A methionine, its greasy side chain set among charged neighbours on a helix, marked the site addressed by this nanobody on the bacterial chromosome partitioning protein ParB. All structures and binding outcomes here were computed predictions, not measurements.

Target sequence: MISKIGRFLDPIIVVRAQKPLEETVTYWTPNGHHRLSAMKTLGAKSITAIVVPEPSVAYQILALNTEKAHNLREKSLEVIRMYREFAHIGELGEDACVLEFEEPAFITLGLCYEARPRFSGGAYHPVLKRLDNFLTCSCREALKTRQERAKRLLELDDLIVEKVEALKARGLTSPYLKSFVVARVNPIRFRPKDAPPLSFDDAIDRMKTAAEKFTPDKIRTEDLAKSGGTPDEVE

Starting nanobody: QWQLVESGGGLVQAGGSLRLSCTASGFLVSRALTGWYRQTAGNEREWVAFIAITGITKYADSVKGRFTISRDNAKNTVYLQMNSLKPEDTAVYYCAAISRGQPRFSWGQGTPVTVSS

Modelled complex:
């Protein structure tokens, strides 16, 4: 199942026209316009599409994926605002408040969203779901660790954005470029199941090293078309 | 929108007991972290106890073993049972609540407690 909506890196979503607008088979796309334009600019002669049977299905797919990206930012900012209140009152541990915070990743991402208003955390969320954990000390003490984790993630983000900009400089534009680059540098994706768990710090260090070695010039248009992930926030 | 109304405060002799109540409206206590704070004149509010959505309770060291926080979801009410009261427990007691949908503490108006020697 495709969990991402109509962006350059994923197949566009099209609906076969029910009324003939032209004399042959026609399609329309509720949100693939910019991706189609971008592929033409790159010289592509064709584009991969998912044909859905009805407009309502296309809109449901768009709504779910757009809502998913929007919900991550909103949830993370809500969580960190509440977290700061807990840190002021002293004796609360993160592990006593697991339902309040929902995911440990929302704490770390929330700090990133606060520090960088244009931060797009969707690319990192799948990685953080595997790496981040609730801490057992008080939220006051744990906040120091959370701030360091956010700082290290933002340092990685500097490298990732640099590679994304290099891809854009080659004419490859897409809201999914960041997710593509992050997926290529993700060390967890290829770990044997019986390997020791990576610490947060070790995983970020490996991602930094892989990001430094990432070669934008070797990326092909078809590599982008096969990628998946959470769409970046483009607004 | 969120309202918290404390009751049950009053004058009590050292060694005695009081039960404070905090009735919530505008939200469900079962879906928020709720707690009790207290404040003496000239000082900042001091945390006393909280109850998490899971039902996990935590207490300040100064009240452990003497105070018990609980909630009644059907009445949408949080309680603070205060036993073995000491003159040092004299304060205005405030109910507080917070959730992700409202990520700043909401406060009641407070209920004064005086513990006489």
């Amino acid at each position: 199942m495709i969990s991402k909506i109509g962006r350059f890196l994923d197949p566009i979503i099209v609906v076969r026209a029910q009324k003939p607008l032209e004399e042959t088979v026609t399609y329309w796309t509720p949100n693939g316009h910019h991706r189609l334009s971008a592929m033409k600019t790159l010289g592509a002669k064709s584009i991969t599409a998912i044909v859905v049977p009805e407009p309502s299905v296309a809109y449901q797919i768009l709504a779910l994926n757009t809502e998913k990206a929007h919900n991550l930012r909103e949830k993370s900012l809500e969580v960190i605002r509440m977290y700061r209140e807990f840190a002021h009152i002293g004796e609360l541990g993160e592990d006593a408040c697991v339902l309040e915070f929902e995911e440990p990743a929302f704490i770390t991402l929330g700090l990133c969203y606060e520090a960088r208003p244009r931060f797009s955390g969707g690319a990192y969320h799948p990685v953080l779901k595997r790496l981040d954990n609730f801490l057992t000390c008080s939220c006051r003490e744990a906040l120091k660790t959370r701030q360091e984790r956010a700082k290290r993630l933002l340092e990685l983000d500097d490298l990732i954005v640099e590679k994304v900009e290099a891809l854009k400089a080659r004419g490859l534009t897409s809201p999914y470029l960041k997710s593509f680059v992050v997926a290529r540098v993700n060390p967890i994706r290829f770990r044997p199941k019986d390997a020791p768990p990576l610490s947060f710090d070790d995983a970020i260090d490996r991602m930094k090293t892989a990001a430094e070695k990432f070669t934008p010039d070797k990326i092909r248009t078809e590599d982008l078309a096969k990628s998946g992930g959470t769409p970046d926030e483009v607004e | 929108q969120w309202q918290l109304v404390e009751s049950g405060g009053g004058l009590v002799q050292a060694g005695g007991s009081l039960r404070l109540s905090c009735t919530a409206s505008g939200f469900l206590v079962s879906r928020a972290l709720t707690g009790w704070y207290r404040q003496t004149a000239g000082n900042e509010r001091e945390w006393v106890a909280f109850i998490a959505i899971t039902g996990i309770t935590k207490y300040a060291d100064s009240v452990k073993g003497r105070f018990t926080i609980s909630r009644d979801n059907a009445k949408n009410t949080v309680y603070l049972q205060m036993n073995s009261l000491k003159p040092e427990d004299t304060a205005v007691y405030y109910c507080a609540a917070i959730s992700r949908g409202q990520p700043r503490f909401s406060w009641g108006q407070g209920t004064p407690v005086t513990v006489s020697s």

Numbering runs sequentially along each chain, without an antibody scheme. At the start, the binder's CDR3 covered that methionine, target Met82, and nearby Glu85 and Phe86, while CDR2 lay against target Ala96, Leu99 and Glu100. Each variant was made from the best design so far.

## Variant 1: R100N

R100N in CDR3 was predicted to impair binding. The arginine had formed salt bridges with target Glu78 and Glu102 and rested against Val79 and Met82, despite the nearby positive charge of Lys75. Asparagine kept Met82 and hydrogen-bonded to Glu102 and the target's Glu100 backbone, but was probably too short to fill the site as well.

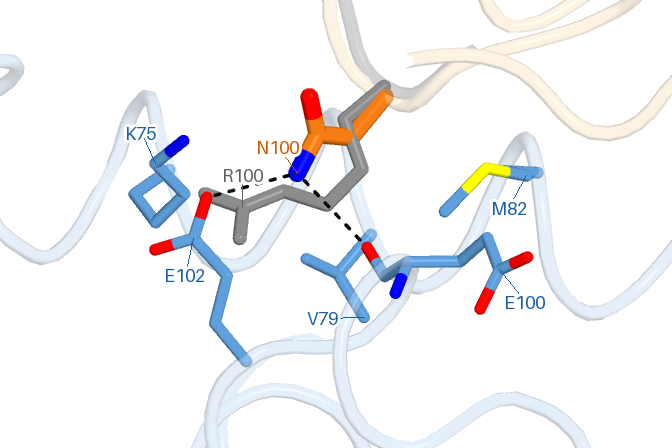
R100N with target Val79, Met82 and Glu102, the old binder overlaid on the new pose, shows the old side chain gray, the new one orange and the target blue. Dashes in these pictures mark polar contacts in a single prediction; the text follows the consensus of the predictions, so the two can differ.

## Variant 2: R104E

The CDR3 replacement R104E was predicted to be helpful and was carried forward. Arginine had only grazed target Glu85, and glutamate made no lasting contact, so direct contacts did not explain the gain.

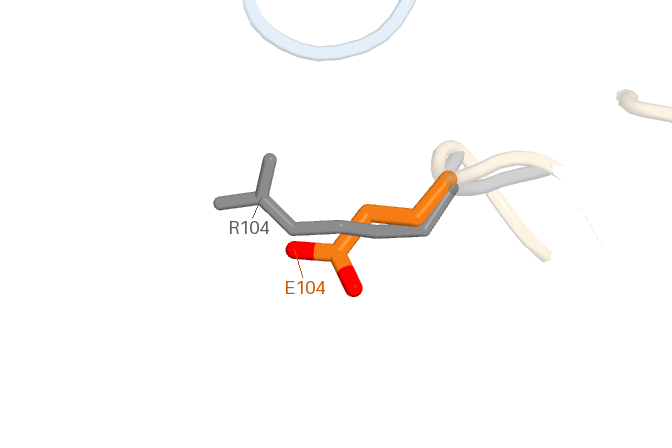
R104E, the old binder overlaid on the new pose, with no target residue near enough to draw.

## Variant 3: R100P+P103M

R100P+P103M was predicted to be very harmful. Binder Arg100 had paired with target Glu102, and Pro103 had leaned on target Arg81 and Met82; afterwards, the nanobody could not be placed reliably. Adding one proline and removing another may have reshaped CDR3.

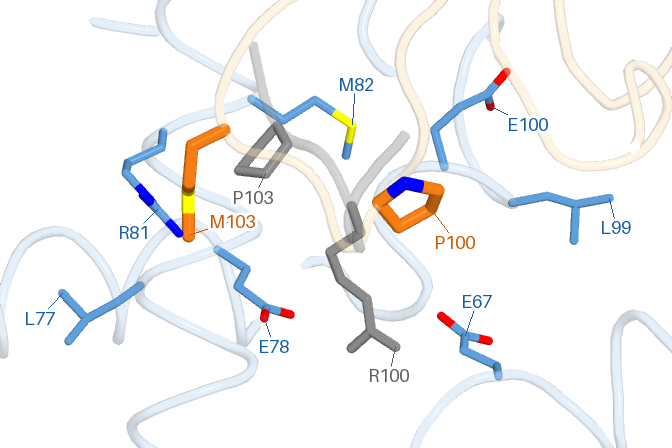
R100P+P103M, overlaid on the earlier pose, with target Glu78, Arg81 and Met82.

## Variant 4: I53R

In CDR2, I53R was predicted to impair binding. Arginine retained isoleucine's packing against target Leu99 and Glu100 and its backbone hydrogen bond to Glu100, even adding a bond to the Leu99 backbone. The contacts left the loss unexplained, though confining a flexible, charged side chain can be costly.

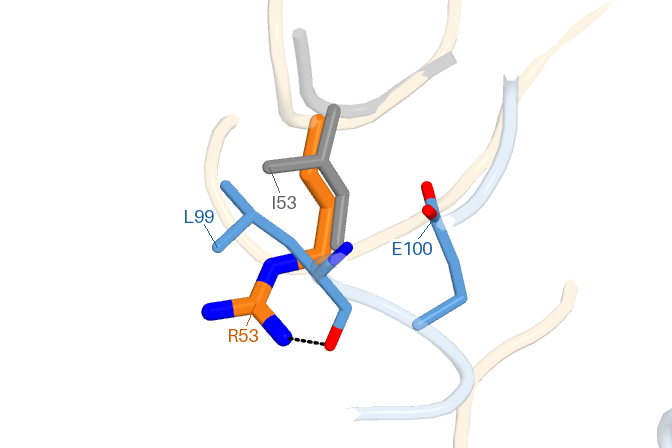
I53R beside target Leu99 and Glu100.

## Variant 5: R31F+I98Y

Together, R31F+I98Y were predicted to impair binding severely, leaving no dependable model of the complex. Arg31 in CDR1 had lacked a stable contact, whereas Ile98 in CDR3 had nestled against target Met82, Glu85 and Phe86. Tyrosine may have been too bulky there, although its effect was not isolated.

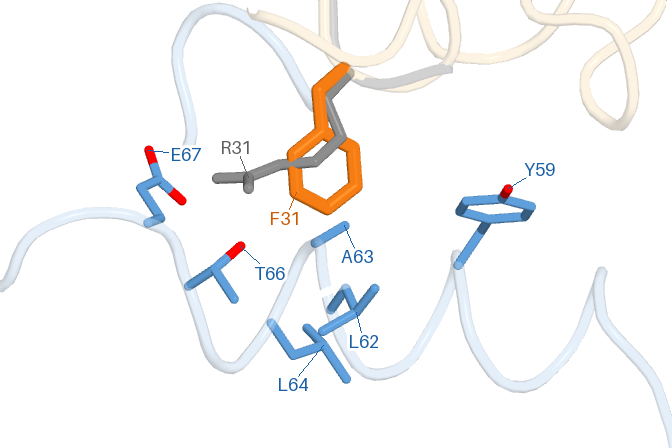
R31F, overlaid on the earlier pose, with target Tyr59, Leu62 and Ala63.

## Variant 6: S30R+I98M

S30R+I98M was predicted to be strongly harmful. Ser30 in CDR1 had made no persistent contact, and the variant's placement was too uncertain to reveal new ones. Flexible methionine perhaps substituted poorly for branched isoleucine against target Met82 and Phe86, but the added arginine could also have contributed.

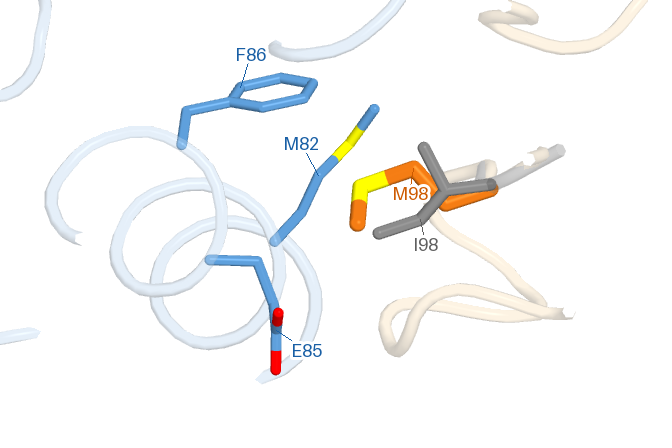
I98M with target Met82, Glu85 and Phe86.

## Variant 7: A52F+P103M

A52F+P103M was predicted to impair binding greatly, and no reliable arrangement emerged. Ala52 in CDR2 had brushed target Ala96 and Glu100, where an aromatic ring might not fit. Alternatively, losing binder Pro103 may have loosened CDR3 over target Arg81 and Met82.

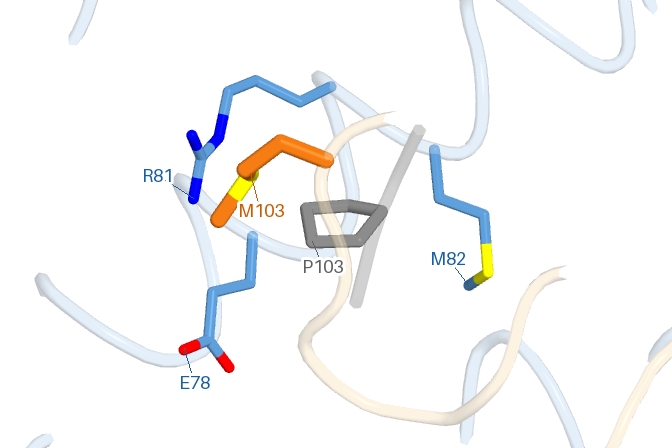
P103M, overlaid on the earlier pose, with target Glu78, Arg81 and Met82.

## Variant 8: A52L+T54S

The CDR2 pair A52L+T54S was predicted to improve binding, and both replacements were kept. Leucine packed against target Leu92, Ala96 and Glu100, a surface alanine had scarcely reached. Serine gave up most of threonine's contact with target Leu99.

Elsewhere, binder Trp47 gained target Gly90 and binder Pro103 gained Glu78, while binder Ile56 lost Ala96. Better hydrophobic filling was a plausible cause, but neither replacement was tested alone.

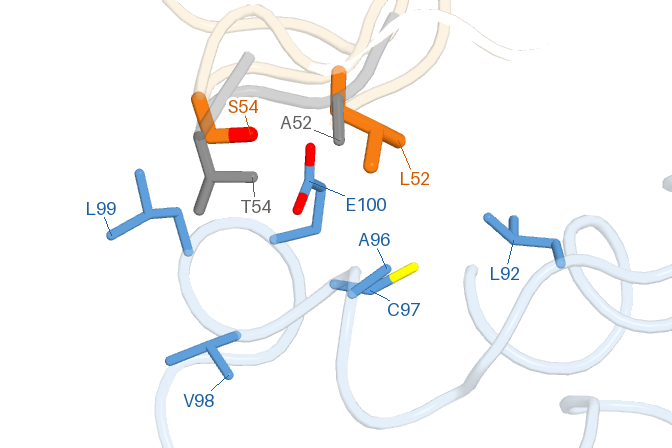
A52L+T54S with target Leu92, Ala96, Leu99 and Glu100.

## Variant 9: I53V+S99I

I53V+S99I was predicted to be very harmful, with no trustworthy pose from which to read contacts. Valine shortened the side chain that had met target Leu99 and Glu100. Isoleucine added bulk in CDR3 where serine had just skimmed target Met82. Either lost packing or crowding could have been responsible.

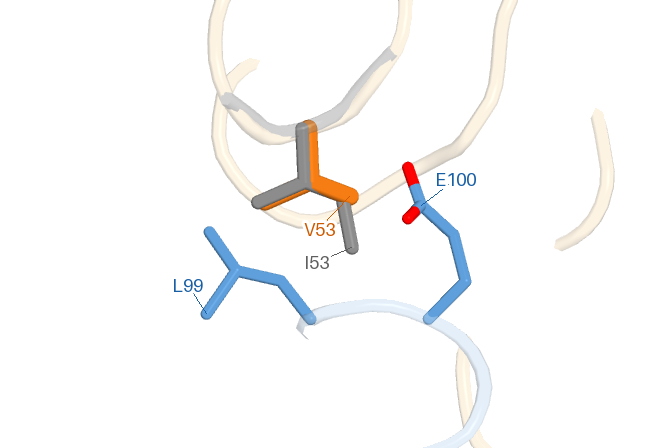
I53V, overlaid on the earlier pose, with target Leu99 and Glu100.

## Variant 10: I53L+S54N

Combining I53L+S54N was predicted to impair binding. Leucine preserved the packing against target Leu99 and Glu100 and the backbone hydrogen bond, while asparagine, like serine, made only glancing contacts. Farther away, binder Arg100 stopped packing against target Glu78, hinting at a subtle change in fit.

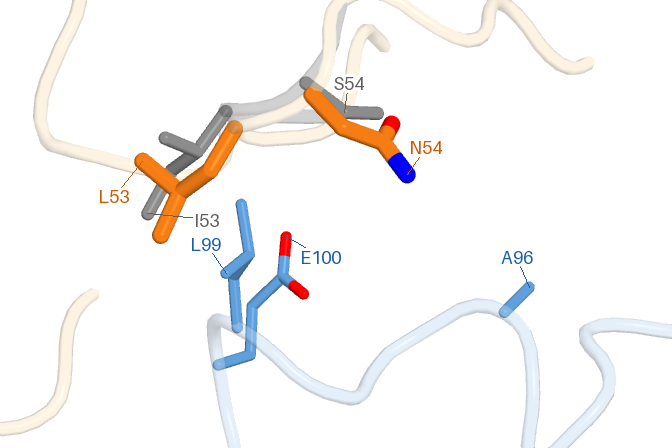
I53L+S54N with target Ala96, Leu99 and Glu100, the old binder overlaid on the new pose.

## Variant 11: I98L

On its own, I98L was predicted to impair binding sharply. Isoleucine had fitted against target Met82, Glu85 and Phe86, but with leucine the nanobody found no convincing position. These side chains are equal in size and branch at different carbons, so shape apparently mattered beyond hydrophobicity.

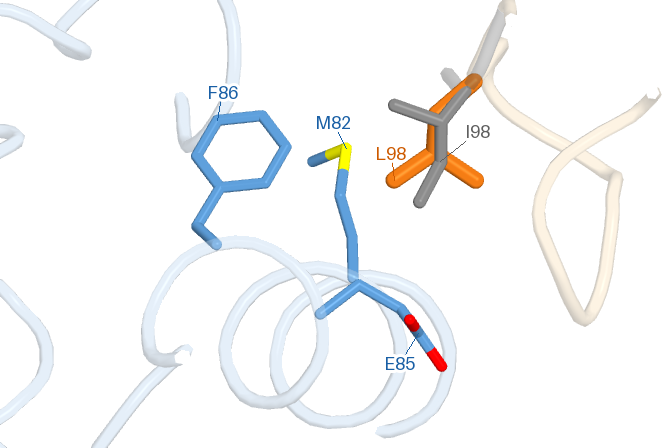
I98L, overlaid on the earlier pose, with target Met82, Glu85 and Phe86.

## Variant 12: R100I+E104D

R100I+E104D was predicted to be highly harmful, and the bound geometry became uncertain. Binder Glu104 had held no regular contact, making position 100 the likelier cause. An isoleucine side chain could offer neither salt bridges nor hydrogen bonds to arginine's former partners, target Glu78 and Glu102.

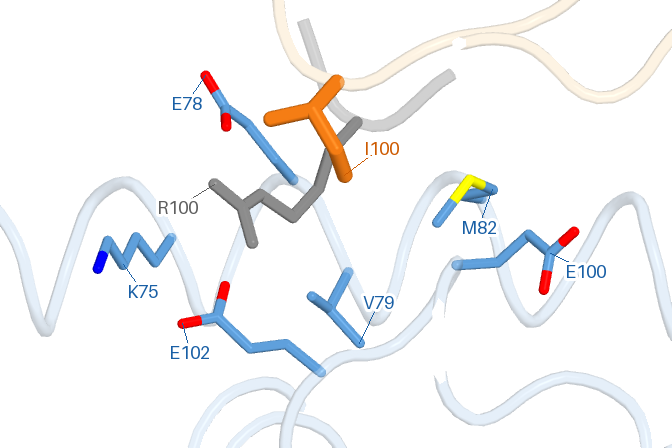
R100I, overlaid on the earlier pose, with target Glu78, Val79 and Glu102.

## Variant 13: F50M+I98L

F50M+I98L was predicted to impair binding severely, again without a reliable pose. Phe50 in CDR2 had rested on target Ile89. Because I98L alone had caused a large loss, this showed only that methionine at position 50 did not rescue it.

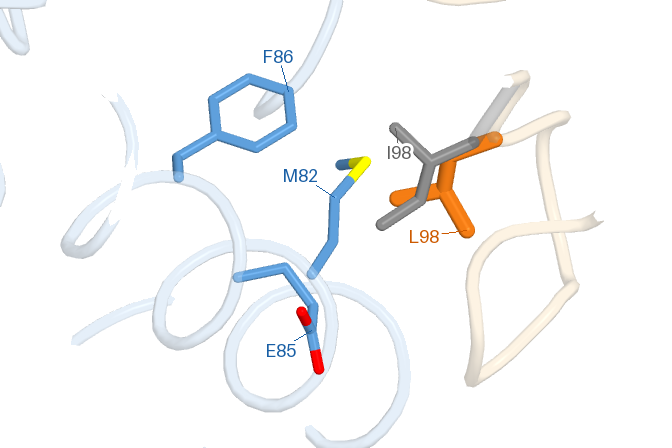
I98L from this pair, overlaid on the earlier pose, with target Met82, Glu85 and Phe86.

## Variant 14: L33F+G101S

L33F+G101S was predicted to be helpful and became the best design so far. In CDR1, leucine had packed only against target Phe86, whereas phenylalanine also reached Ile89, Leu92 and Glu100. Serine in CDR3, like glycine before it, hardly met target Glu78.

The pose shifted: binder Arg100 gained a hydrogen bond to target His70 and packing against Lys75, while binder Trp47 and Leu52 lost target Gly90 and Leu92, respectively. The ring's wider coverage of a hydrophobic patch seemed the likelier explanation, though serine's share was unknown.

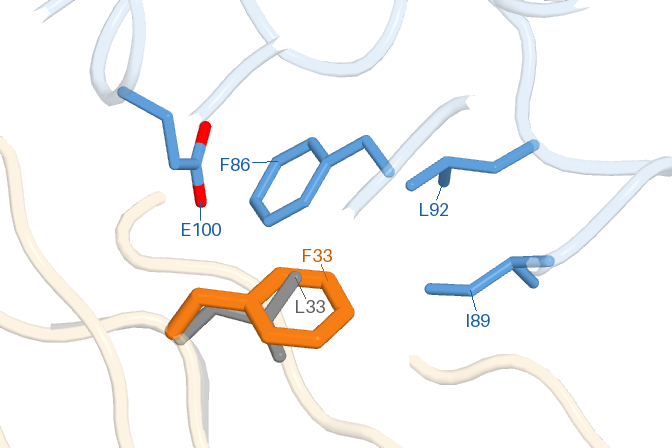
L33F with target Phe86, Ile89, Leu92 and Glu100, the old binder overlaid on the new pose.

## Variant 15: R100Q

R100Q was predicted to be harmless but brought no gain, so arginine stayed. Glutamine gave up the salt bridges and the bond to target His70, yet kept Val79 and hydrogen-bonded to Glu102 and the Glu100 backbone. Shorter asparagine had missed Val79 in an earlier design, suggesting that reach and hydrogen bonding mattered more than charge.

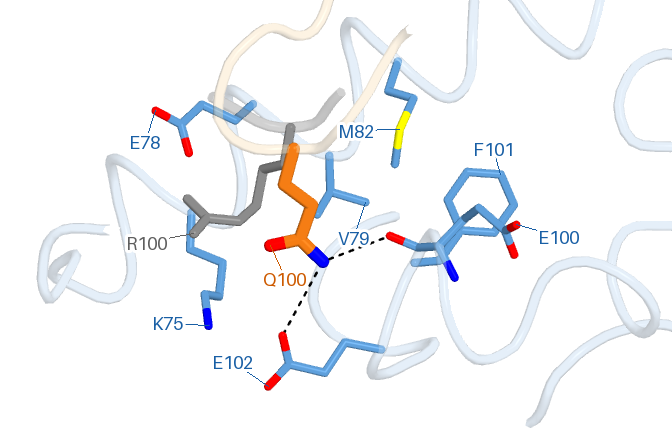
R100Q with target Glu78, Val79, Glu100 and Glu102.

## Variant 16: L52P

With L52P, predicted binding was essentially unchanged, and leucine was retained. Leucine had packed against target Ala96, Cys97 and Glu100; proline only brushed Ala96 and Glu100. As the pose moved, binder Phe33 traded target Ile89 for Cys97, and CDR3 gained contacts with Met82 and Phe86 while losing others with His70 and Glu78. These exchanges may have balanced out.

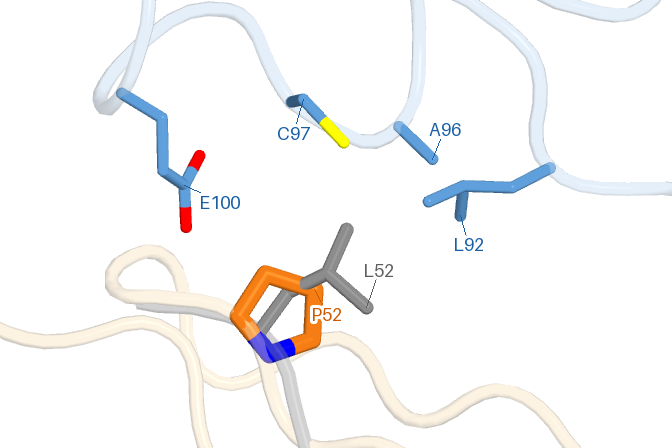
L52P with target Leu92, Ala96, Cys97 and Glu100.

## The final design

The overall best was variant 14, carrying L33F+A52L+T54S+G101S+R104E. It was predicted to bind far better than the starting nanobody, with a confidently modelled interface.

Final sequence: QWQLVESGGGLVQAGGSLRLSCTASGFLVSRAFTGWYRQTAGNEREWVAFILISGITKYADSVKGRFTISRDNAKNTVYLQMNSLKPEDTAVYYCAAISRSQPEFSWGQGTPVTVSS

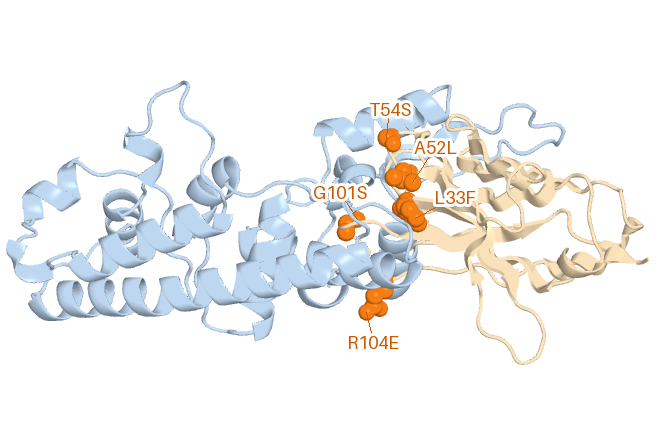
The final complex, with the target pale blue, the binder pale orange and side chains changed from the start as orange spheres.

## What this target wanted

The predictions favored isoleucine at binder position 98, against target Met82, Glu85 and Phe86, and at position 53, against Leu99 and Glu100. Position 100 suited a long hydrogen-bond donor, arginine or glutamine, reaching target Val79 and Glu102. Phenylalanine at binder position 33 and leucine at 52 each came within a helpful pair, although proline also served at 52. Glutamate was preferred to arginine at 104, outside the direct contacts.

The predictions argued against replacing binder Ile98, even with leucine, and against arginine at 53 or asparagine at 100. On the weaker evidence of paired replacements, they also disfavored nonpolar residues at 100, valine or leucine at 53, and methionine in place of Pro103.